Swapping side chains on a minibinder for BluF

The starting design is a 94-residue minibinder modelled against the blue light- and temperature-regulated antirepressor BluF from Alphaproteobacteria.

Target sequence: MIASGIARAGGKAIADLIHIIYASQPFGYDSAILSNILNEARACNGRDEITGALVCRQDIYLQLLEGPSEPVEAAYSRICRDDRHVGINKLVSGRIESRMFGNWAMLHDPARSLIWTQDQIADGILDRTPAPEIVAMFESVSRNARPEHQS

Starting design: SVLKELIRELKEILEKLEKGEDPKEEVKKAREVLKKYAKSPSAEITEKIKRMMRLFAEDLEEAEDEVGDPETLELIIRKLRRLIQFLEREVKNQ

Backbone model:
């Protein structure tokens, strides 16, 4: 992998992959609002090489964004100013080696893989949950979303 | 009902904010109303509602010194509108 003397010009994108996982609370379930959020996220993420997933239940949006650091940070800043939720809580951020959701600009999970109950979330469990366990929940979302079609 | 009284108080604040009346004081009032009803013993104020109000009150506290910025104020107004709509749906469900 040396191309080192020359590869310095092209190495940034590979070395700059990050993720952010955050929680927030929607104003209850609203399928039209959710559809708009998903459509907007998919368009913006596609342009910015961001991939990810949104797990959605009446009491929580739980989202993973992954991609180049500057676009991901900018997307997170826009999310912080979005009026469709309250209580933004960044749970995990950092460098990653590879994408978990590389085939999806924004995968939607209607909480099929969510392991925490409404009472647990209301009681603050996510703030006490180690980052690897939060990541593992998203790994389960990713596994459950993969098509089993092998032609 | 306790939930209808909450809605009325929030709507009065929303009206003043939409007119541009004393935004820092009205946001402070909204935060105080949310905190008051988050402690309500009424069964109408469910744990789901209490959590949303506590989180929004925290958002308002963080933004209180920035309500002079038109974009910040507009965001607060839109969120307050969404909260009121949510509470109105909760009234119908009870």
């Amino acid at each position: 992998m040396i191309a080192s003397g020359i590869a310095r010009a092209g190495g940034k994108a590979i070395a700059d992959l990050i993720h952010i996982i955050y929680a927030s609370q929607p104003f209850g379930y609203d399928s039209a609002i959710l559809s708009n959020i998903l459509n907007e996220a998919r368009a913006c993420n596609g342009r910015d090489e961001i991939t990810g997933a949104l797990v959605c239940r009446q009491d929580i949006y739980l989202q993973l964004l992954e991609g180049p650091s500057e676009p991901v940070e900018a997307a997170y800043s826009r999310i912080c100013r979005d009026d469709r939720h309250v209580g933004i809580n960044k749970l995990v951020s950092g460098r990653i080696e590879s994408r978990m959701f590389g085939n999806w600009a924004m995968l939607h999970d209607p909480a099929r893989s969510l392991i925490w109950t409404q009472d647990q979330i209301a009681d603050g469990i996510l703030d006490r949950t180690p980052a690897p366990e939060i990541v593992a929940m998203f790994e389960s979302v990713s596994r459950n979303a993969r098509p089993e079609h092998q032609s | 009902s306790v939930l209808k009284e909450l809605i009325r108080e929030l709507k009065e604040i929303l009206e003043k904010l939409e007119k541009g009346e004393d935004p820092k004081e009205e946001v402070k009032k909204a935060r105080e109303v949310l905190k008051k009803y988050a402690k309500s013993p009424s069964a109408e104020i469910t744990e789901k509602i209490k959590r949303m109000m506590r989180l929004f009150a925290e958002d308002l506290e963080e933004a209180e010194d920035e309500v002079g910025d038109p974009e910040t104020l507009e965001l607060i107004i839109r969120k307050l509108r969404r909260l009121i709509q949510f509470l109105e749906r909760e009234v119908k469900n009870q």

The binder lays its third and fourth helices mainly against target loops. On helix 3, Lys48 and Arg51 hydrogen-bond to the target's Gln58 and Gln25, while Met52, Leu55, Phe56 and Asp59 line a patch that includes target Phe27, Val86 and Gly87. Helix 4 sets Leu75, Arg78, Lys79 and Arg82 around the target's Asp83, and Arg82, Leu83, Phe86 and Arg89 against its Phe27.

All structures here are computed, and every change in binding is a prediction rather than a measurement. Each mutant is compared with the parent, meaning the best design up to that point. Swaps are always in the binder.

1. What does L83R, on helix 4, do to the starting design? It brings a large predicted loss and is dropped. Leu83 rests against the ring of target Phe27, whereas the arginine mutant cannot be placed reliably on the target. A charged group is probably a poor substitute for a hydrocarbon beside this aromatic ring.

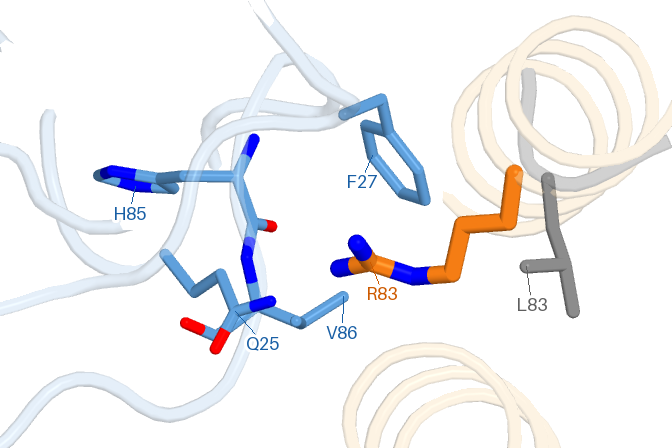
L83R near target Phe27, His85 and Val86, with the mutant overlaid on the parent's pose; in all close-ups the old side chain is gray, the new one orange and the target's residues blue. The close-ups each come from a single predicted structure, whose polar contacts are dashed; the text counts only contacts that most of the models share.

2. How does M52L fare on helix 3? The modelled interface deteriorates sharply, so Met52 stays. The methionine touches target Phe27, and with leucine the complex has no dependable arrangement. Both side chains are hydrophobic, but leucine is branched and less flexible, which may matter among these particular neighbours. The contacts alone do not explain so large an effect.

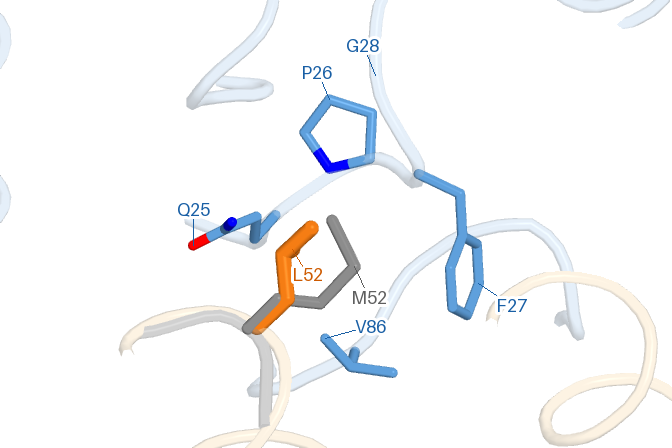
M52L overlaid on the parent's pose, with target Gln25, Phe27 and Val86.

3. What follows from R78Y, on helix 4? This mutant is expected to be a much weaker binder and is set aside. Arg78 lies against target Asp83 and forms a salt bridge with it. With tyrosine, the binder's position becomes uncertain. A bulky, neutral ring plausibly suits the acidic site less well than a flexible, positive side chain.

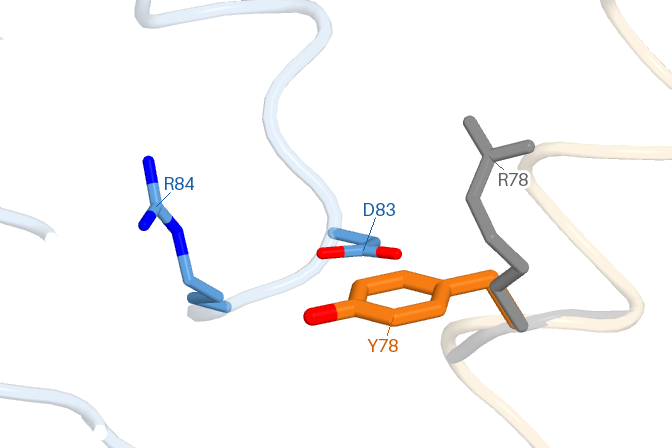
R78Y beside target Asp83 and Arg84, superimposed on the parent's pose.

4. One turn along the helix, what is the effect of R82Y? Predicted binding is greatly reduced, and the parent stands. Arg82 reaches target Phe27, Asp83 and Arg84, pairing with the charge of Asp83 and hydrogen-bonding to its backbone. The tyrosine mutant has no trustworthy placement. Its ring could in principle meet Phe27, but it cannot supply the salt bridge.

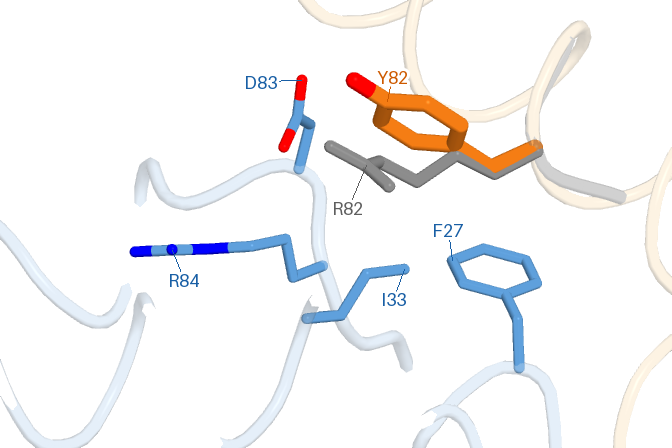
R82Y laid onto the parent's pose among target Phe27, Ile33, Asp83 and Arg84.

5. And R82W, at the same position? The result is another large predicted loss, so Arg82 remains. Again the model settles on no clear way of docking. Tryptophan offers a broad surface and a hydrogen-bond donor, but these apparently cannot replace arginine's reach and charge at target Asp83.

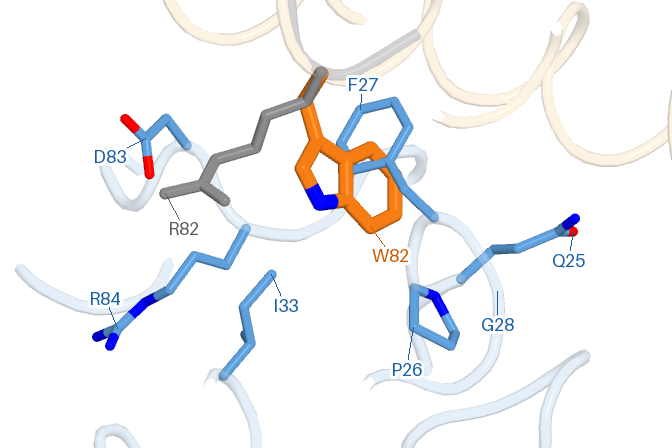
R82W overlaid on the parent's pose, with target Phe27, Gly28, Asp83 and Arg84.

6. What happens with F86L, farther along helix 4? The modelled interface deteriorates badly, and the swap is rejected. Phe86 covers target Phe27 and Gly28. In the mutant the binder shifts: Leu86 only grazes target Gln25, and the binder's Phe56 now meets Phe27. The flat ring at position 86 seems to help seat the binder in a way the smaller leucine does not.

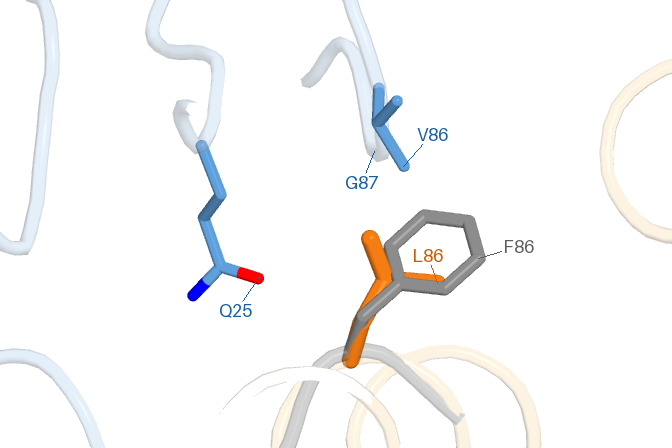
F86L with target Gln25, Val86 and Gly87, the parent binder laid onto the mutant's pose.

7. How does F56L, the same exchange on helix 3, turn out? Predicted binding is essentially unchanged, and Phe56 is retained. Leucine sits against target Val86 just as phenylalanine does. The binder's Leu55 and Asp59 also come to touch Val86, while Arg51 stops leaning on target Gln25 and Lys79 loses its hydrogen bond to the backbone of target His85. A hydrophobic side chain appears sufficient here, with or without a ring.

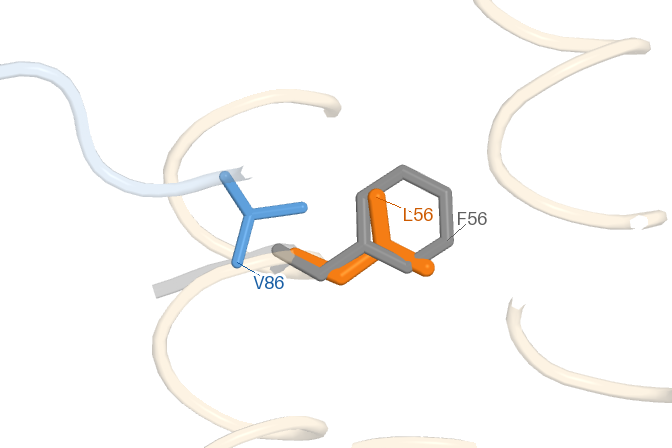
F56L next to target Val86.

8. Back on helix 4, what does L83N do? Predicted binding falls steeply, and the parent keeps Leu83. The mutant yields no credible complex to compare with leucine's contact on target Phe27. Asparagine is neutral and close to leucine in size, so together with L83R this suggests that the position needs nonpolar character.

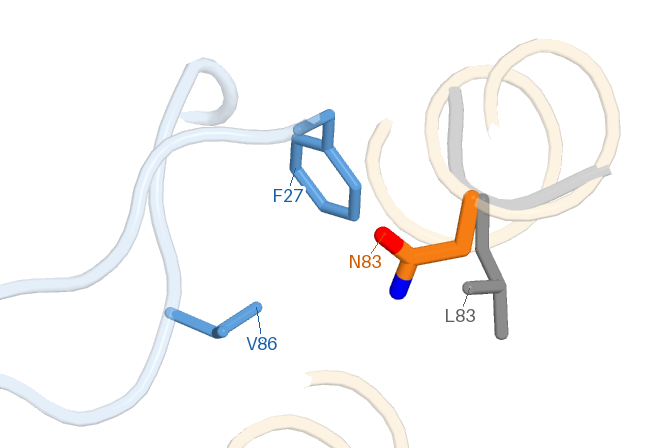
L83N superimposed on the parent's pose near target Phe27 and Val86.

9. What comes of R82Q? The mutant is expected to be a far weaker binder and goes no further. Glutamine is flexible and can donate hydrogen bonds, yet the binder's placement is again unresolved. Tyrosine, tryptophan and glutamine differ widely in shape but all lack a positive charge, which points to the pairing with target Asp83 as a likely requirement.

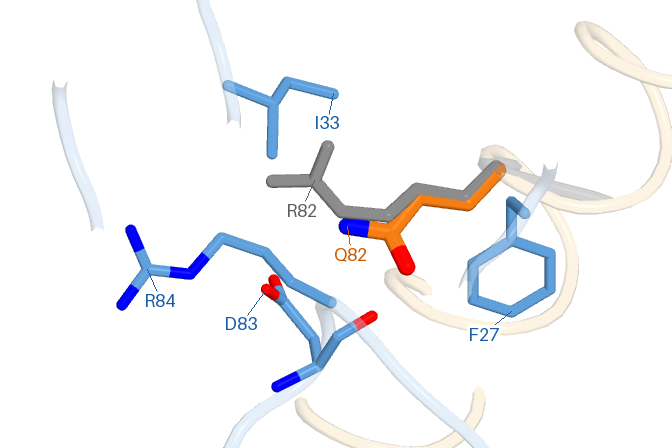
R82Q laid onto the parent's pose, with target Phe27, Asp83 and Arg84.

10. How does the design respond to D59F, on helix 3? There is a clear predicted loss, so the swap is discarded. The binder's Asp59 accepts a hydrogen bond from the backbone of target Gly87; phenylalanine cannot, and only brushes target Val86. The binder's Met52 and Lys79 gain contacts with Val86, and Phe56 with Phe27, but Arg51 lets go of target Gln25 and the backbone of the target's own Asp59. The added contacts seem not to repay the lost hydrogen bonds.

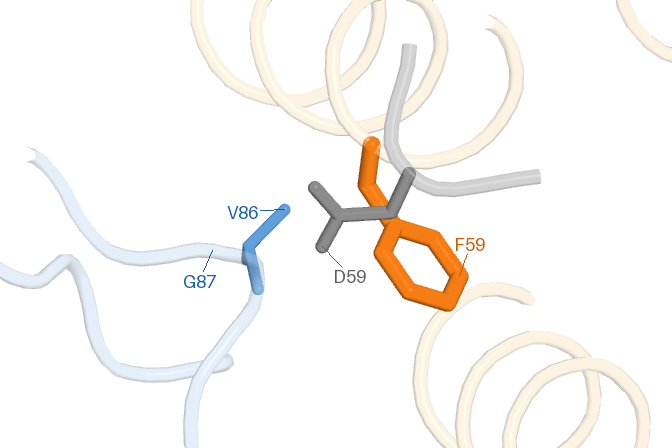
D59F beside target Val86 and Gly87.

11. What is the effect of L55T, also on helix 3? The modelled interface improves, and this mutant becomes the parent. Leu55 lies against target Gln25 and Gly87, whereas Thr55 hydrogen-bonds to Gln25 and touches target Val86. Meanwhile the binder's Arg51 leaves Gln25 and the backbone of target Asp59 for a salt bridge with target Asp119. Threonine, with both a hydroxyl and a methyl group, probably suits a spot between a polar and a nonpolar neighbour, though Arg51's new pairing may contribute.

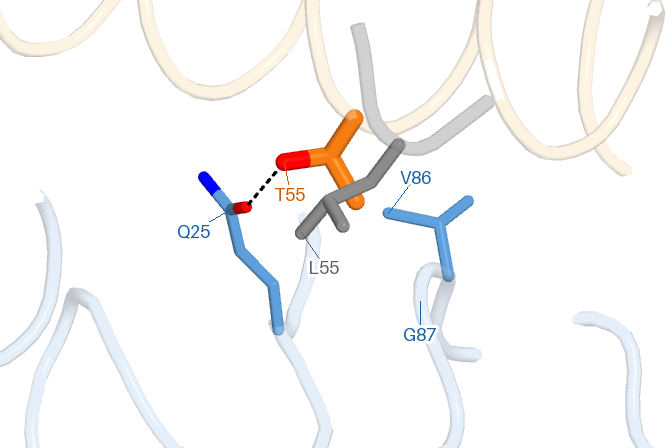
L55T among target Gln25, Val86 and Gly87.

12. With Thr55 in place, how does R78N fare? Predicted binding is reduced, and Arg78 stays. In this parent the arginine rests on target Asp83 without a salt bridge. Asparagine keeps the contact and adds a hydrogen bond, but the binder's Arg51 loses its pairing with target Asp119. As with R78Y, removing a positive charge near Asp83 may be costly, even when a hydrogen bond is gained.

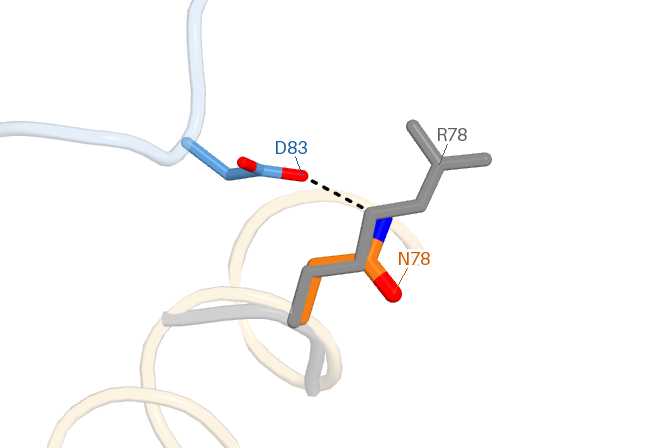
R78N next to target Asp83.

13. What does M52L do in the Thr55 parent? It gives a predicted gain and is carried forward, so the parent now holds Leu52 and Thr55. Methionine and leucine both lie against target Gln25 and Phe27, so the contacts do not explain the difference. The same swap brings a large predicted loss in mutant 2, where position 55 is leucine. Perhaps the smaller threonine, one turn away, leaves room for a branched neighbour. A swap's value can depend on the sequence around it.

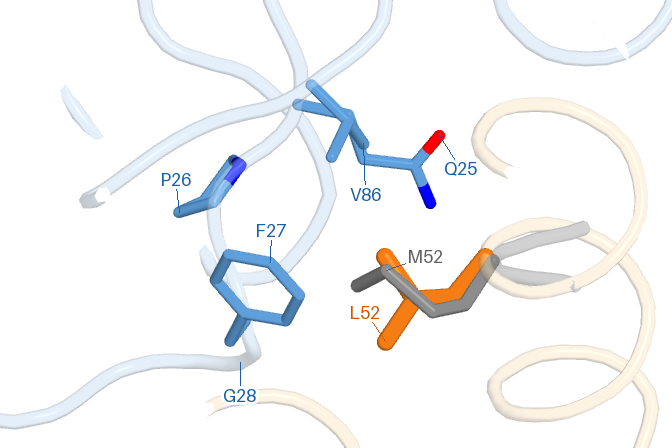
M52L in the Thr55 design, with target Gln25, Phe27 and Val86.

14. What happens when K48E reverses a charge on helix 3? The modelled interface is about as good as before, and the parent keeps Lys48. Lysine touches target Gln58; glutamate does too, and adds a hydrogen bond. A glutamine amide can both donate and accept such bonds, which may be why either charge is tolerated.

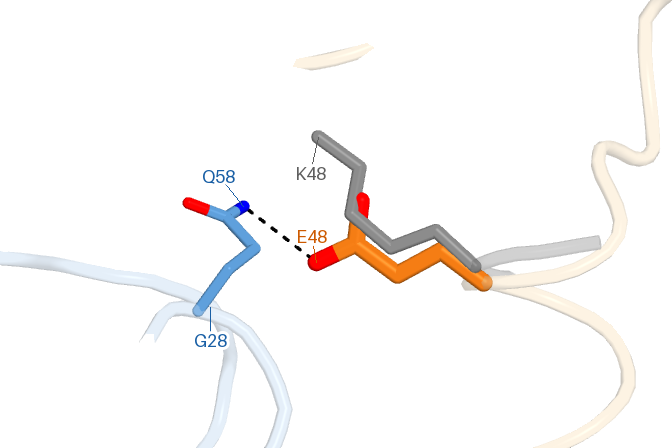
K48E near target Gly28 and Gln58.

15. How does D59L turn out in the current parent? It is expected to be a much weaker binder and is not adopted. The hydrogen bond to the backbone of target Gly87 disappears, and leucine makes only a glancing contact with target Val86. The binder's Arg82 is no longer close to the like-charged target Arg84, but that does not offset the predicted loss. Together with D59F, this suggests that position 59 needs a hydrogen-bond acceptor.

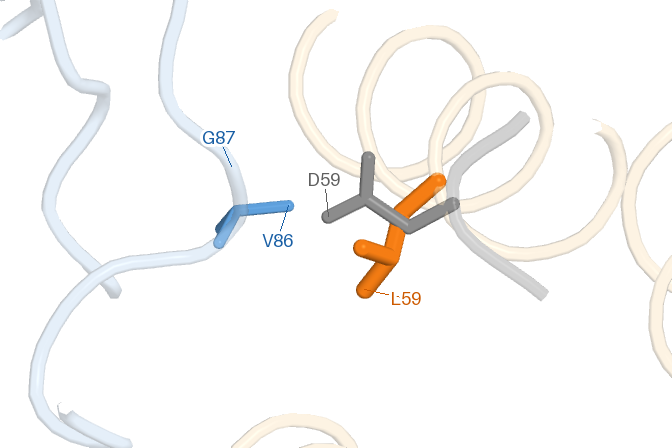
D59L beside target Val86 and Gly87.

16. What does R89K, late in helix 4, change? Predicted binding holds about level, so Arg89 remains. In this parent the arginine just skims target Phe27 and Asp30, while lysine forms a salt bridge with Asp30. An ion pair at the rim of an interface competes with water, which may explain why it adds little.

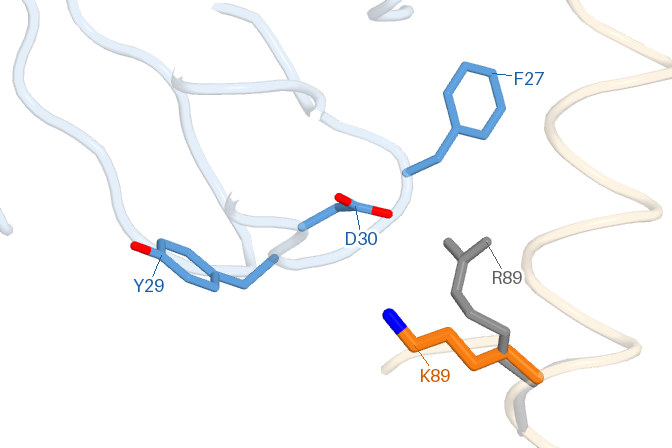
R89K with target Phe27, Tyr29 and Asp30.

The best design overall is mutant 13, which carries L55T and M52L. Its interface is modelled with confidence, and it is expected to be a much stronger binder than the starting design.

Final design: SVLKELIRELKEILEKLEKGEDPKEEVKKAREVLKKYAKSPSAEITEKIKRLMRTFAEDLEEAEDEVGDPETLELIIRKLRRLIQFLEREVKNQ

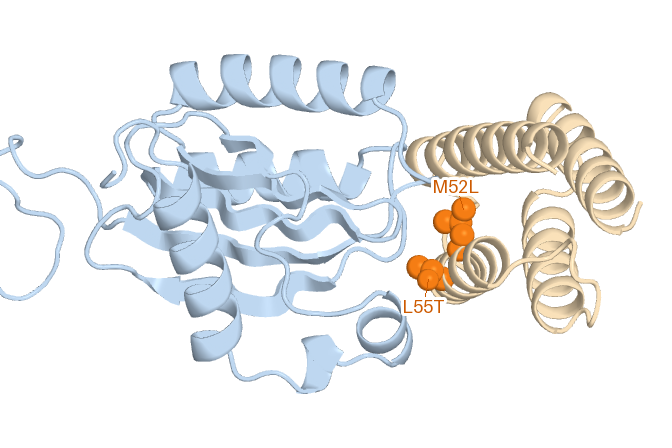
The whole final complex, with the target pale blue, the binder pale orange and the side chains that differ from the start as orange spheres.

So what does BluF want from a binder? The predictions favor nonpolar cover for the target's Phe27, with leucine at binder position 83 and an aromatic ring at 86. At the target's Asp83 they favor arginines at binder positions 78 and 82, both of which form salt bridges in the final model, with Leu75 and Lys79 alongside.

On helix 3, they favor a small hydroxyl-bearing residue at 55 to meet target Gln25, and an acceptor such as aspartate at 59 for the backbone of target Gly87. Leucine is preferred at 52 once Thr55 is present. There is more freedom at 56, where phenylalanine or leucine can cover target Val86, at 48, which takes either charge, and at 89, which takes arginine or lysine.

The predictions weigh against polar residues at 83, neutral ones at 78 or 82, hydrophobic ones at 59, and leucine at 86 or at both 52 and 55 together.